# Side-chain requirements for a minibinder against a Pipefishvirus head-to-tail connector

The site on the Pipefishvirus head-to-tail connector protein posed a problem of mixed chemistry. A strand edge offered backbone hydrogen bonds, while the neighbouring helices interspersed alanines and methionines with charged and aromatic residues. A 94-residue minibinder had to cover the nonpolar surface without leaving buried polar groups unpartnered. All structures and binding outcomes described here were computed, not measured.

Target sequence: MKCVIGIPLRPEMLMAAGPYLRNAAEDAVQMQAETLGEIVLGDVDLAYCGPVNAIPDEYAWLTNGAPPFFVIAVYVAEISDAR

Starting binder sequence: NSSSEAQMIRVYVVDEKGEGGNGPKPRLIFVIDGWASVMLHALKEKDPEKRKKSVKDLIKLISKEEVEDVKKFLKENGEEKQLKLFKKYYKELQ

Predicted complex (target, then binder):
């Protein structure tokens, strides 16, 4: 099962927040896995980091009304269905 | 409209076994305050000078309401050392 994590930010925040975005995405995936009684398989991978208005089409649904001048970091992870 | 809402971390589950739009579609599972998680990891930075700069830079970018949300998050998650350190840095910037 694939988890997709979107972290939209004002552009001026990226310098200060950037070093910690992966850890924030890891926290979100872990919370999801625990809620489902599942485990995280491997690492969280950065799929995109850049302007909302340049996001790849496969992630365009993630923007959810974020202003086009914001940046967004997109992480992907895999979790195991324990069934 | 709200910058707080635009900054929330969103977790979606995508079932890759679906075909031609017949399978489950992406759905929002969580909306959490990305600031609280980012701030916690900045507070856990091992180098005191880097930690101070990183945390203070982040504090300068958030509203008073977001500061209170961070405090609540740290307290609820038992991060008492990080909560004290956060309050110290916040006070130094006032």

Each variant was made by editing the parent, the best-ranked binder at that point.

## The paired strands and their surroundings

R10S/V11I, in the binder's first strand, ranked about level with the parent and was not kept. Serine preserved the backbone hydrogen bond to target G6 but lost the packing on N64, while isoleucine exchanged target Q32 for C3 and I5, still touching A28. Strand pairing is made by the main chain, which may explain the tolerance at position 10.

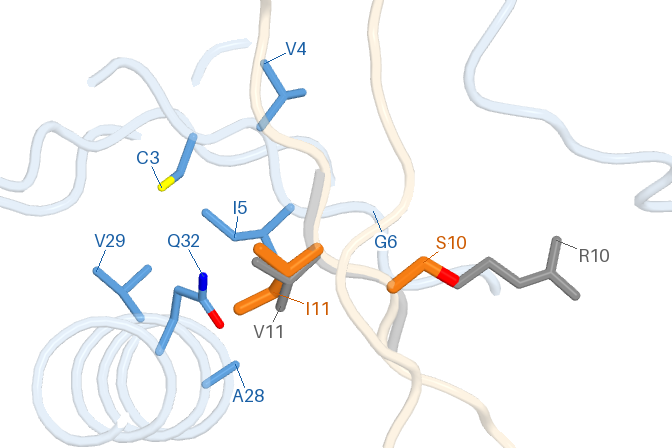
R10S/V11I near target C3, I5, G6, A28 and Q32, with old side chains gray, new ones orange and target residues blue. Each close-up shows one of several predicted models, with close polar atoms joined by dashes; the discussion ignores those that don't recur across predictions.

V13R/V38I strengthened predicted binding and became the parent. In the first strand, arginine kept the contact with target M1, left Q32 and formed a salt bridge with E38. In the second helix, isoleucine stayed on target A17 and traded Y20 for L21. Longer side chains plausibly fitted these sites better, although neither edit was isolated.

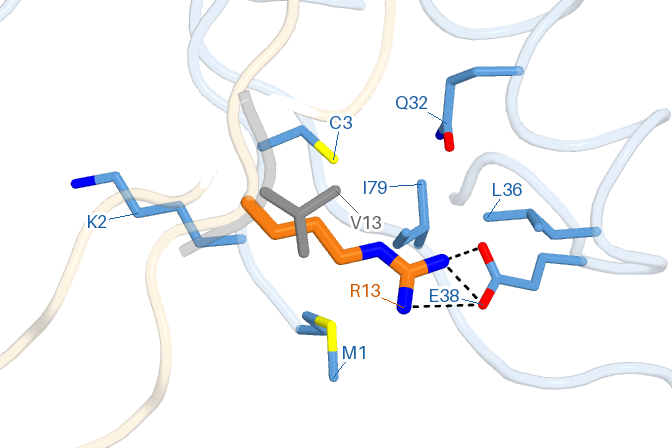
V13R beside target M1, Q32 and E38.

With V11A/L61F, predicted affinity was essentially unchanged, and the parent stood. Alanine only grazed target C3, I5 and A28, against which valine had packed. Phenylalanine, in the third helix, kept the contacts with target R10 and M13 and spread onto E12 and A16. A gain at one site may have offset a loss at the other.

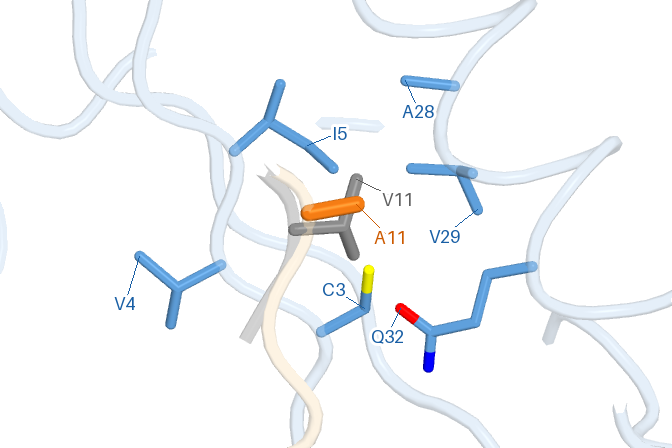
V11A among target C3, I5 and A28.

## The target's helical face and its borders

The modelled interface improved with I29V/N77R, and both edits were carried forward. Valine in the second strand rested on target Q32, as isoleucine had. In the fourth helix, an asparagine that scarcely reached target M31 gave way to an arginine that lay against it and formed a salt bridge with D27. The added reach was the likelier cause, though it was not tested alone.

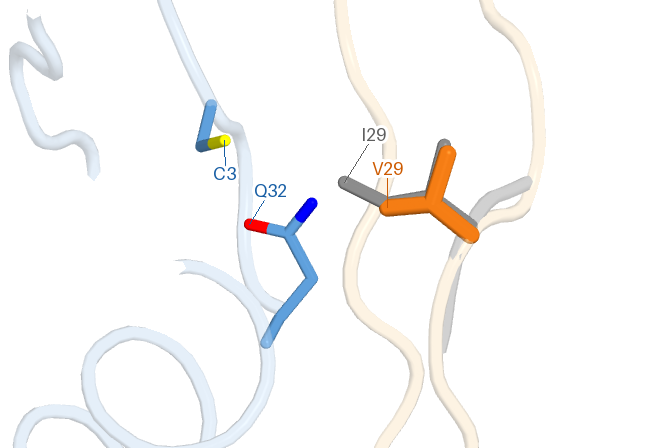
I29V next to target C3 and Q32.

F30V/S37W ranked lower and was discarded. Without its ring, the second-strand residue lost target A28 and M31, keeping only Q32. In the second helix, tryptophan pressed on target D27 and M31, where serine had made little contact, and binder R77 lost both partners. Either the missing ring or crowding of the arginine could have been responsible.

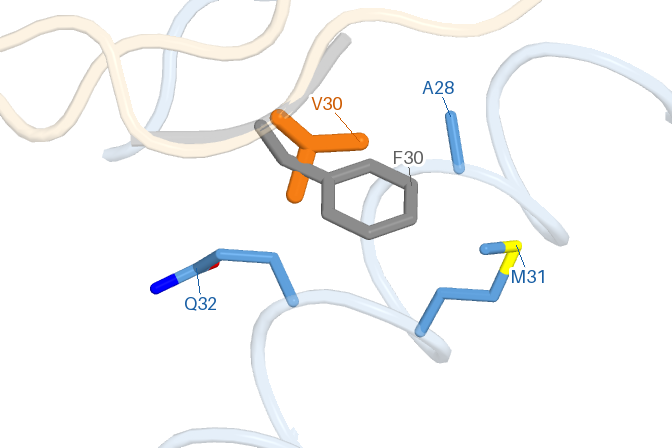
F30V facing target A28, M31 and Q32.

Predicted binding was far weaker for A42L/K50W, which was rejected. Leucine replaced the second-helix alanine against target Y20, and tryptophan in the third helix packed on the same ring, which lysine had only brushed. Binder I38 lost target L21, and binder I9 and H41 lost target A24. The combined bulk around the tyrosine may have wedged the surfaces apart.

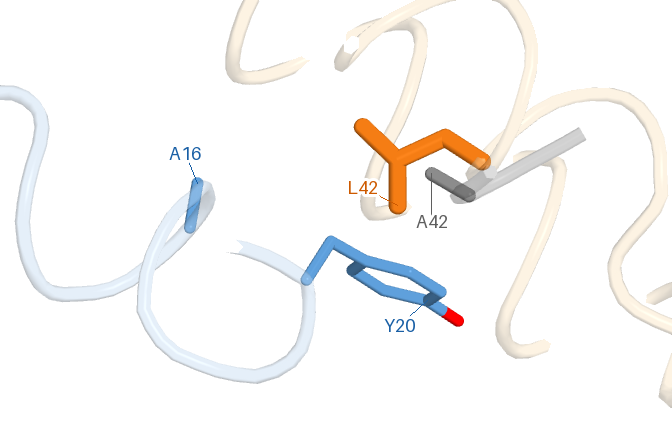
A42L beside target A16 and Y20.

R10K/R13V, in the first strand, ranked worse and was dropped. Lysine maintained the backbone bond to target G6, whereas the return to valine kept target M1 but removed the salt bridge with E38. Since the lysine edit was conservative, the shorter side chain at position 13 seemed the more probable cause.

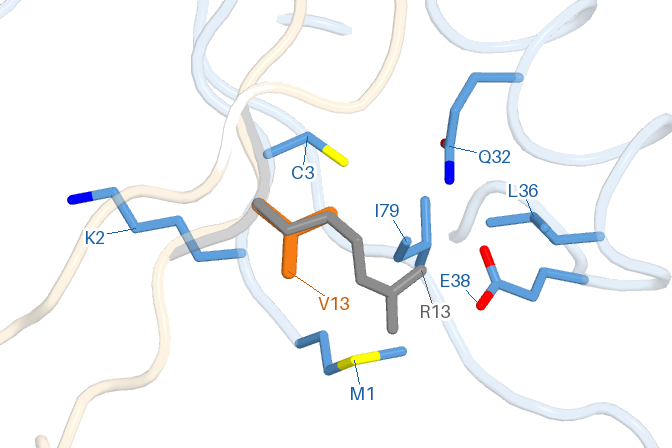
R13V near target M1, E38 and I79.

D15W/H41L left the ranking about where it was and was not adopted. Neither residue at loop position 15 made a lasting contact. In the second helix, leucine covered target Y20, N23 and A24 just as histidine had, suggesting that packing there did not require a polar ring. Binder R77 lost its salt bridge to target D27 at no evident net cost.

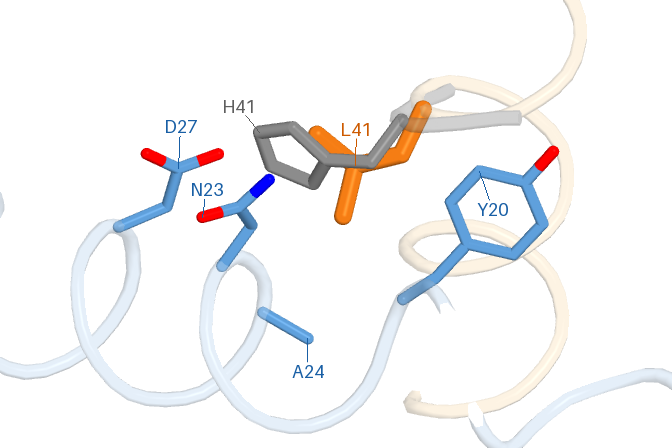
H41L against target Y20, N23, A24 and D27.

I62E/R77F also ranked alongside the parent, which was retained. The loop isoleucine had lightly touched target R10 and M13, and glutamate found no stable partner. Phenylalanine gave up the salt bridge with target D27 but remained on M31. Covering this methionine, which suits an aromatic ring as well as arginine's aliphatic stem, may have mattered more than charge.

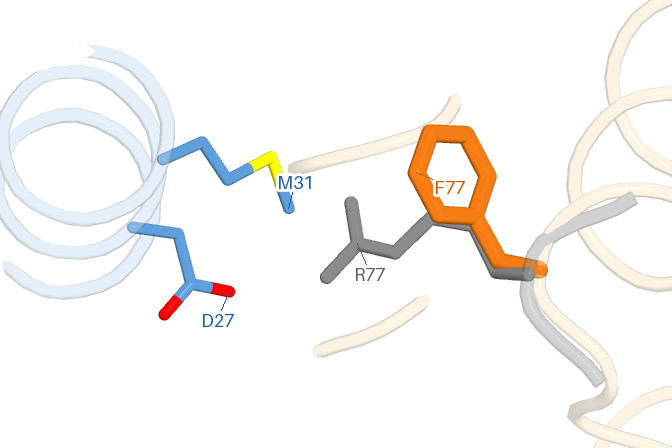
R77F beside target D27 and M31.

The modelled interface deteriorated with A6S/S37R/L58M, and the edits were set aside. Serine in the first helix kept target F70 but lost P67, while methionine in the third helix matched leucine's contacts with target A16 and A17. Arginine at 37 extended onto target D27 and M31, and binder R77 lost its salt bridge. The resemblance to S37W suggested crowding, although the other edits could have contributed.

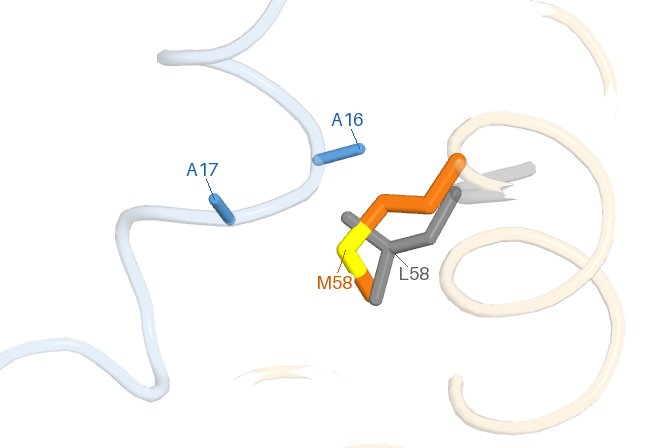
L58M over target A16 and A17.

Predicted affinity was lower for A42M/R77H, so the parent stayed. Methionine reached target A16 as well as Y20, but binder S54 lost its hydrogen bond to that tyrosine. Histidine made no salt bridge with target D27 and hardly met M31. Excess bulk at 42 and insufficient reach at 77 were both credible explanations.

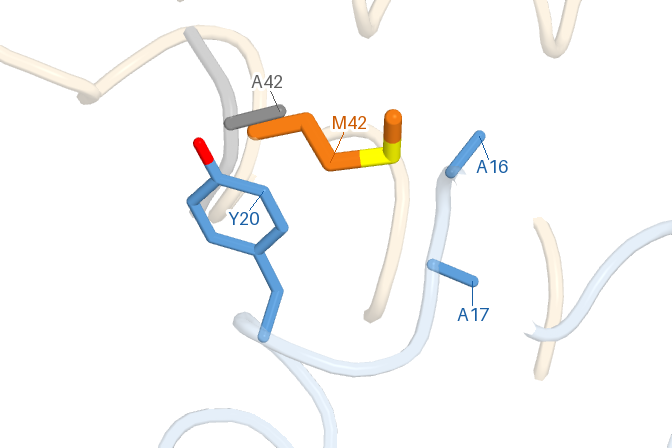
A42M near target A16, A17 and Y20.

## Around the target's amino terminus

M8N/R13L made no appreciable difference to predicted binding and was not kept. At first-strand position 8, both residues merely skimmed target G6 and P8. Leucine stayed on target M1 and replaced the E38 salt bridge with packing on I79, suggesting that nonpolar contact could substitute for the charge pair.

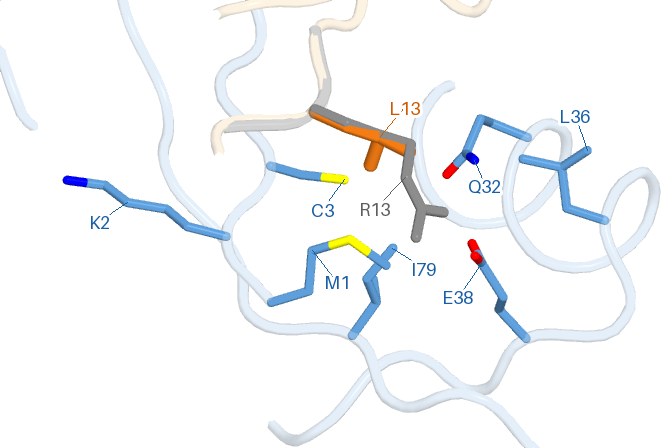
R13L among target M1, C3, E38 and I79.

R13L/V14I/W35V ranked higher and became the parent. Leucine again surrendered the salt bridge, this time packing on target M1, C3 and I79. The adjacent isoleucine preserved valine's backbone bond to target K2 and its contacts with V4 and W61. In the second helix, valine kept target M13 but lost A17. Because R13L had been neutral alongside M8N, the gain probably involved V14I or W35V, but the contacts did not show which.

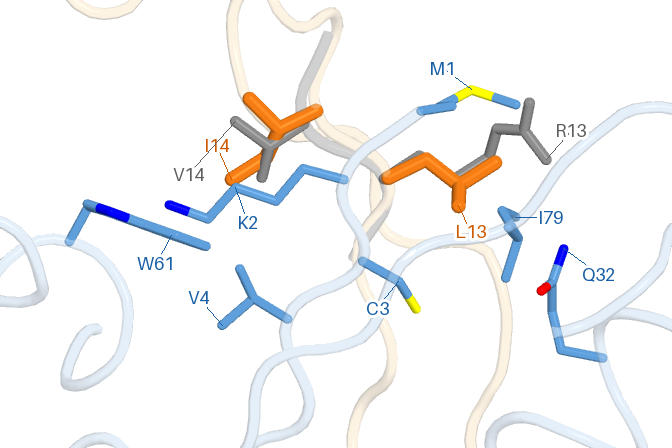
R13L and V14I with target M1, C3, V4, W61 and I79.

For E16K/A42T, predicted affinity held steady and the parent was unchanged. The loop glutamate had hydrogen-bonded to the backbone of target M1 while lying near the like-charged E78. Lysine made no persistent contact, so losing a bond and relieving a repulsion may have cancelled. Threonine, a modest enlargement, remained on target Y20, although binder H41 and S54 lost interactions with that residue.

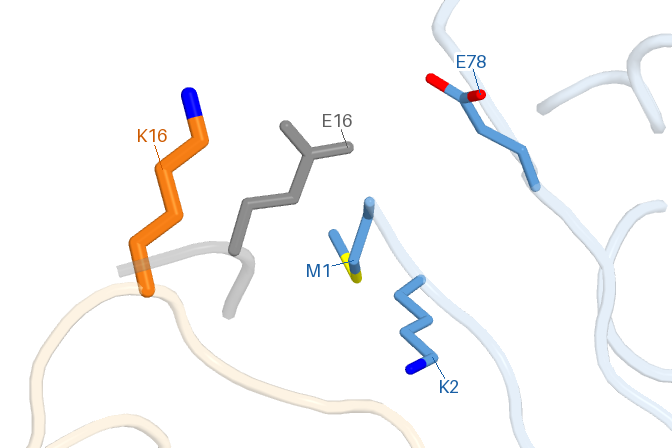
E16K near target M1, K2 and E78.

## The binder's second and third helices

R27M/S37N weakened predicted binding and was not carried forward. Binder position 27, in the second strand, had no regular partner before or after. Asparagine packed on target A24 and hydrogen-bonded to D27, both only grazed by serine, while binder L13 lost target I79 and binder F30 lost target M31. Even a small enlargement at 37 may have disturbed packing elsewhere.

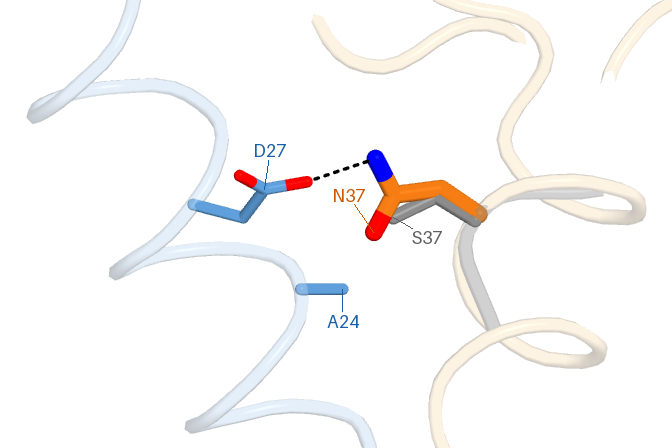
S37N facing target A24 and D27.

M8K/V35I ranked much like the parent and did not replace it. Lysine remained at the fringe of target G6 and P8, and isoleucine lay on target M13 as valine had. The unchanged contacts were consistent with the unchanged rank.

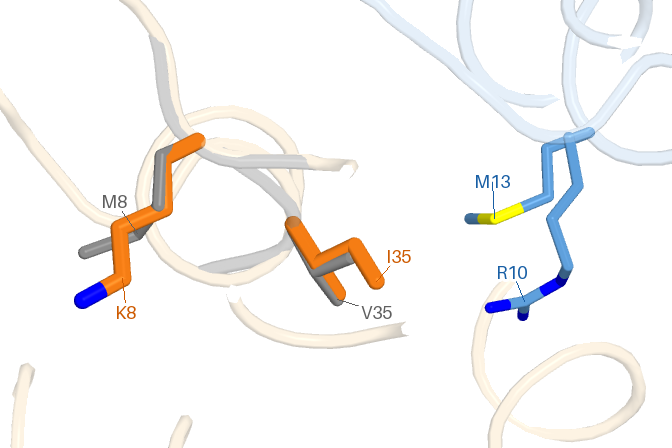
V35I and M8K, shown with target R10 and M13.

Q7Y/P26L/H41R ranked worse and was discarded. Tyrosine in the first helix still engaged target R10 and F70 but lost L9, and the loop leucine took over proline's contact with target W61. Arginine gained a salt bridge with target D27 but left A24, as did binder I9. The new charge pair apparently did not make up for the lost packing, though no single edit could be blamed.

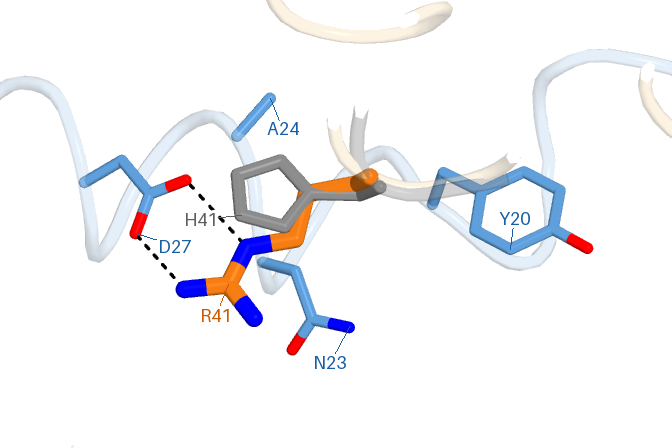
H41R beside target Y20, N23, A24 and D27.

Predicted binding was about the same with E16D/S54D, and neither edit was retained. The shorter loop aspartate lost the bond to target M1 but no longer approached E78. In the third helix, aspartate reproduced serine's hydrogen bond and packing with target Y20, while binder K50 replaced E45 as another partner of that tyrosine. This polar network appeared able to rearrange.

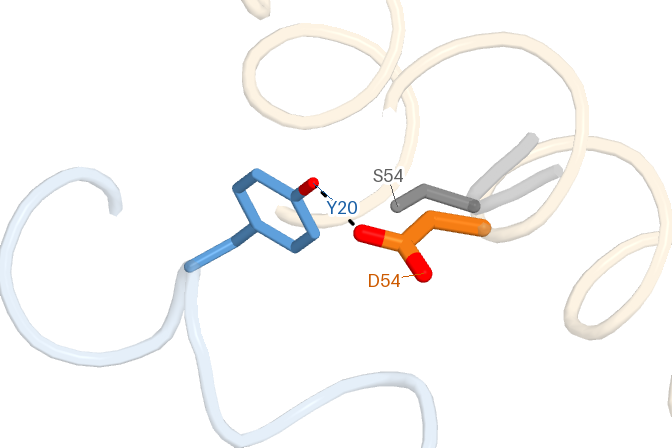
S54D next to target Y20.

The modelled interface deteriorated sharply with I14Q/H41V/E45I, which was rejected. Glutamine lost the backbone bond to target K2 and the packing on V4 and W61. Valine kept histidine's partners, and the loop isoleucine packed on target Y20 in place of a hydrogen bond. The binder shifted, with its L28 now pairing with target K2. A polar residue at a hydrophobic strand position may have undone the original pairing, although I14Q was not examined alone.

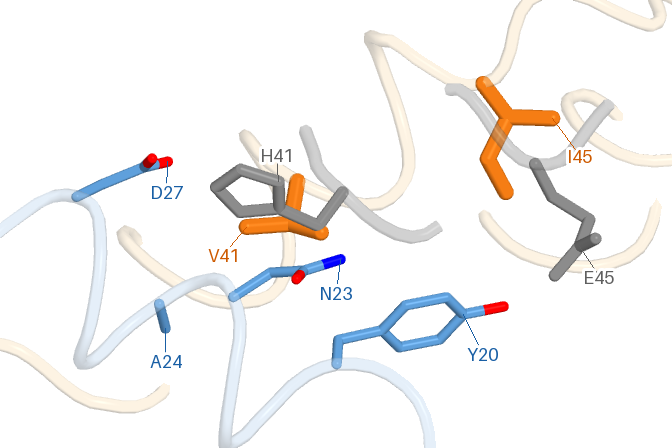
H41V and E45I near target Y20, N23, A24 and D27.

## The interface as a whole

The best design overall came from the R13L/V14I/W35V variant. It differed from the start by V13L/V14I/I29V/W35V/V38I/N77R, ranked far better and had a confidently predicted interface.

Final binder sequence: NSSSEAQMIRVYLIDEKGEGGNGPKPRLVFVIDGVASIMLHALKEKDPEKRKKSVKDLIKLISKEEVEDVKKFLKERGEEKQLKLFKKYYKELQ

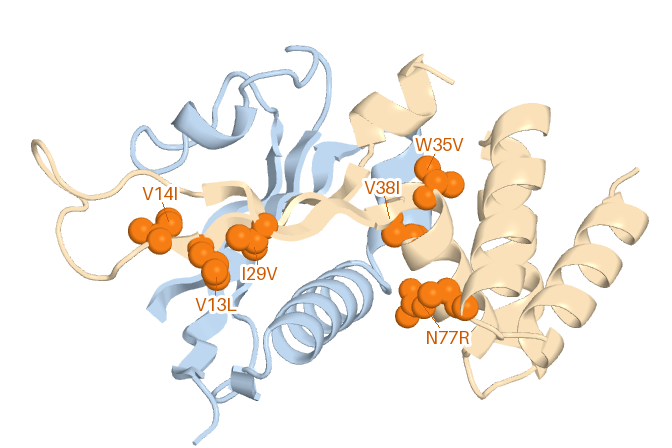
The final complex, with the target pale blue, the binder pale orange and side chains that differ from the start as orange spheres.

The predictions favored a binder strand whose positions 10, 12 and 14 paired through the backbone with target G6, V4 and K2. Along it, they favored a hydrophobic residue at 14, which joined binder Y12 against target W61, and a side chain longer than valine at 13, where leucine or arginine served.

On the helical face, the preferred designs placed binder F30 against target M31 and Q32, isoleucine at 38 against target A17 and L21, and a large residue at 77, arginine or phenylalanine, over target M31. Valine or isoleucine sufficed at 35 beside target M13. Around target Y20, histidine or leucine suited binder position 41, and a small hydrogen-bonding residue suited 54.

Because edits came in groups, the features to avoid remained inferences: anything larger than serine at 37, bulky residues at 42 and 50, loss of the ring at 30 and a polar side chain at 14. Several lower-ranked variants gained a hydrogen bond or salt bridge while losing packing elsewhere, so the predictions favored close nonpolar fit over polar contacts added at its expense.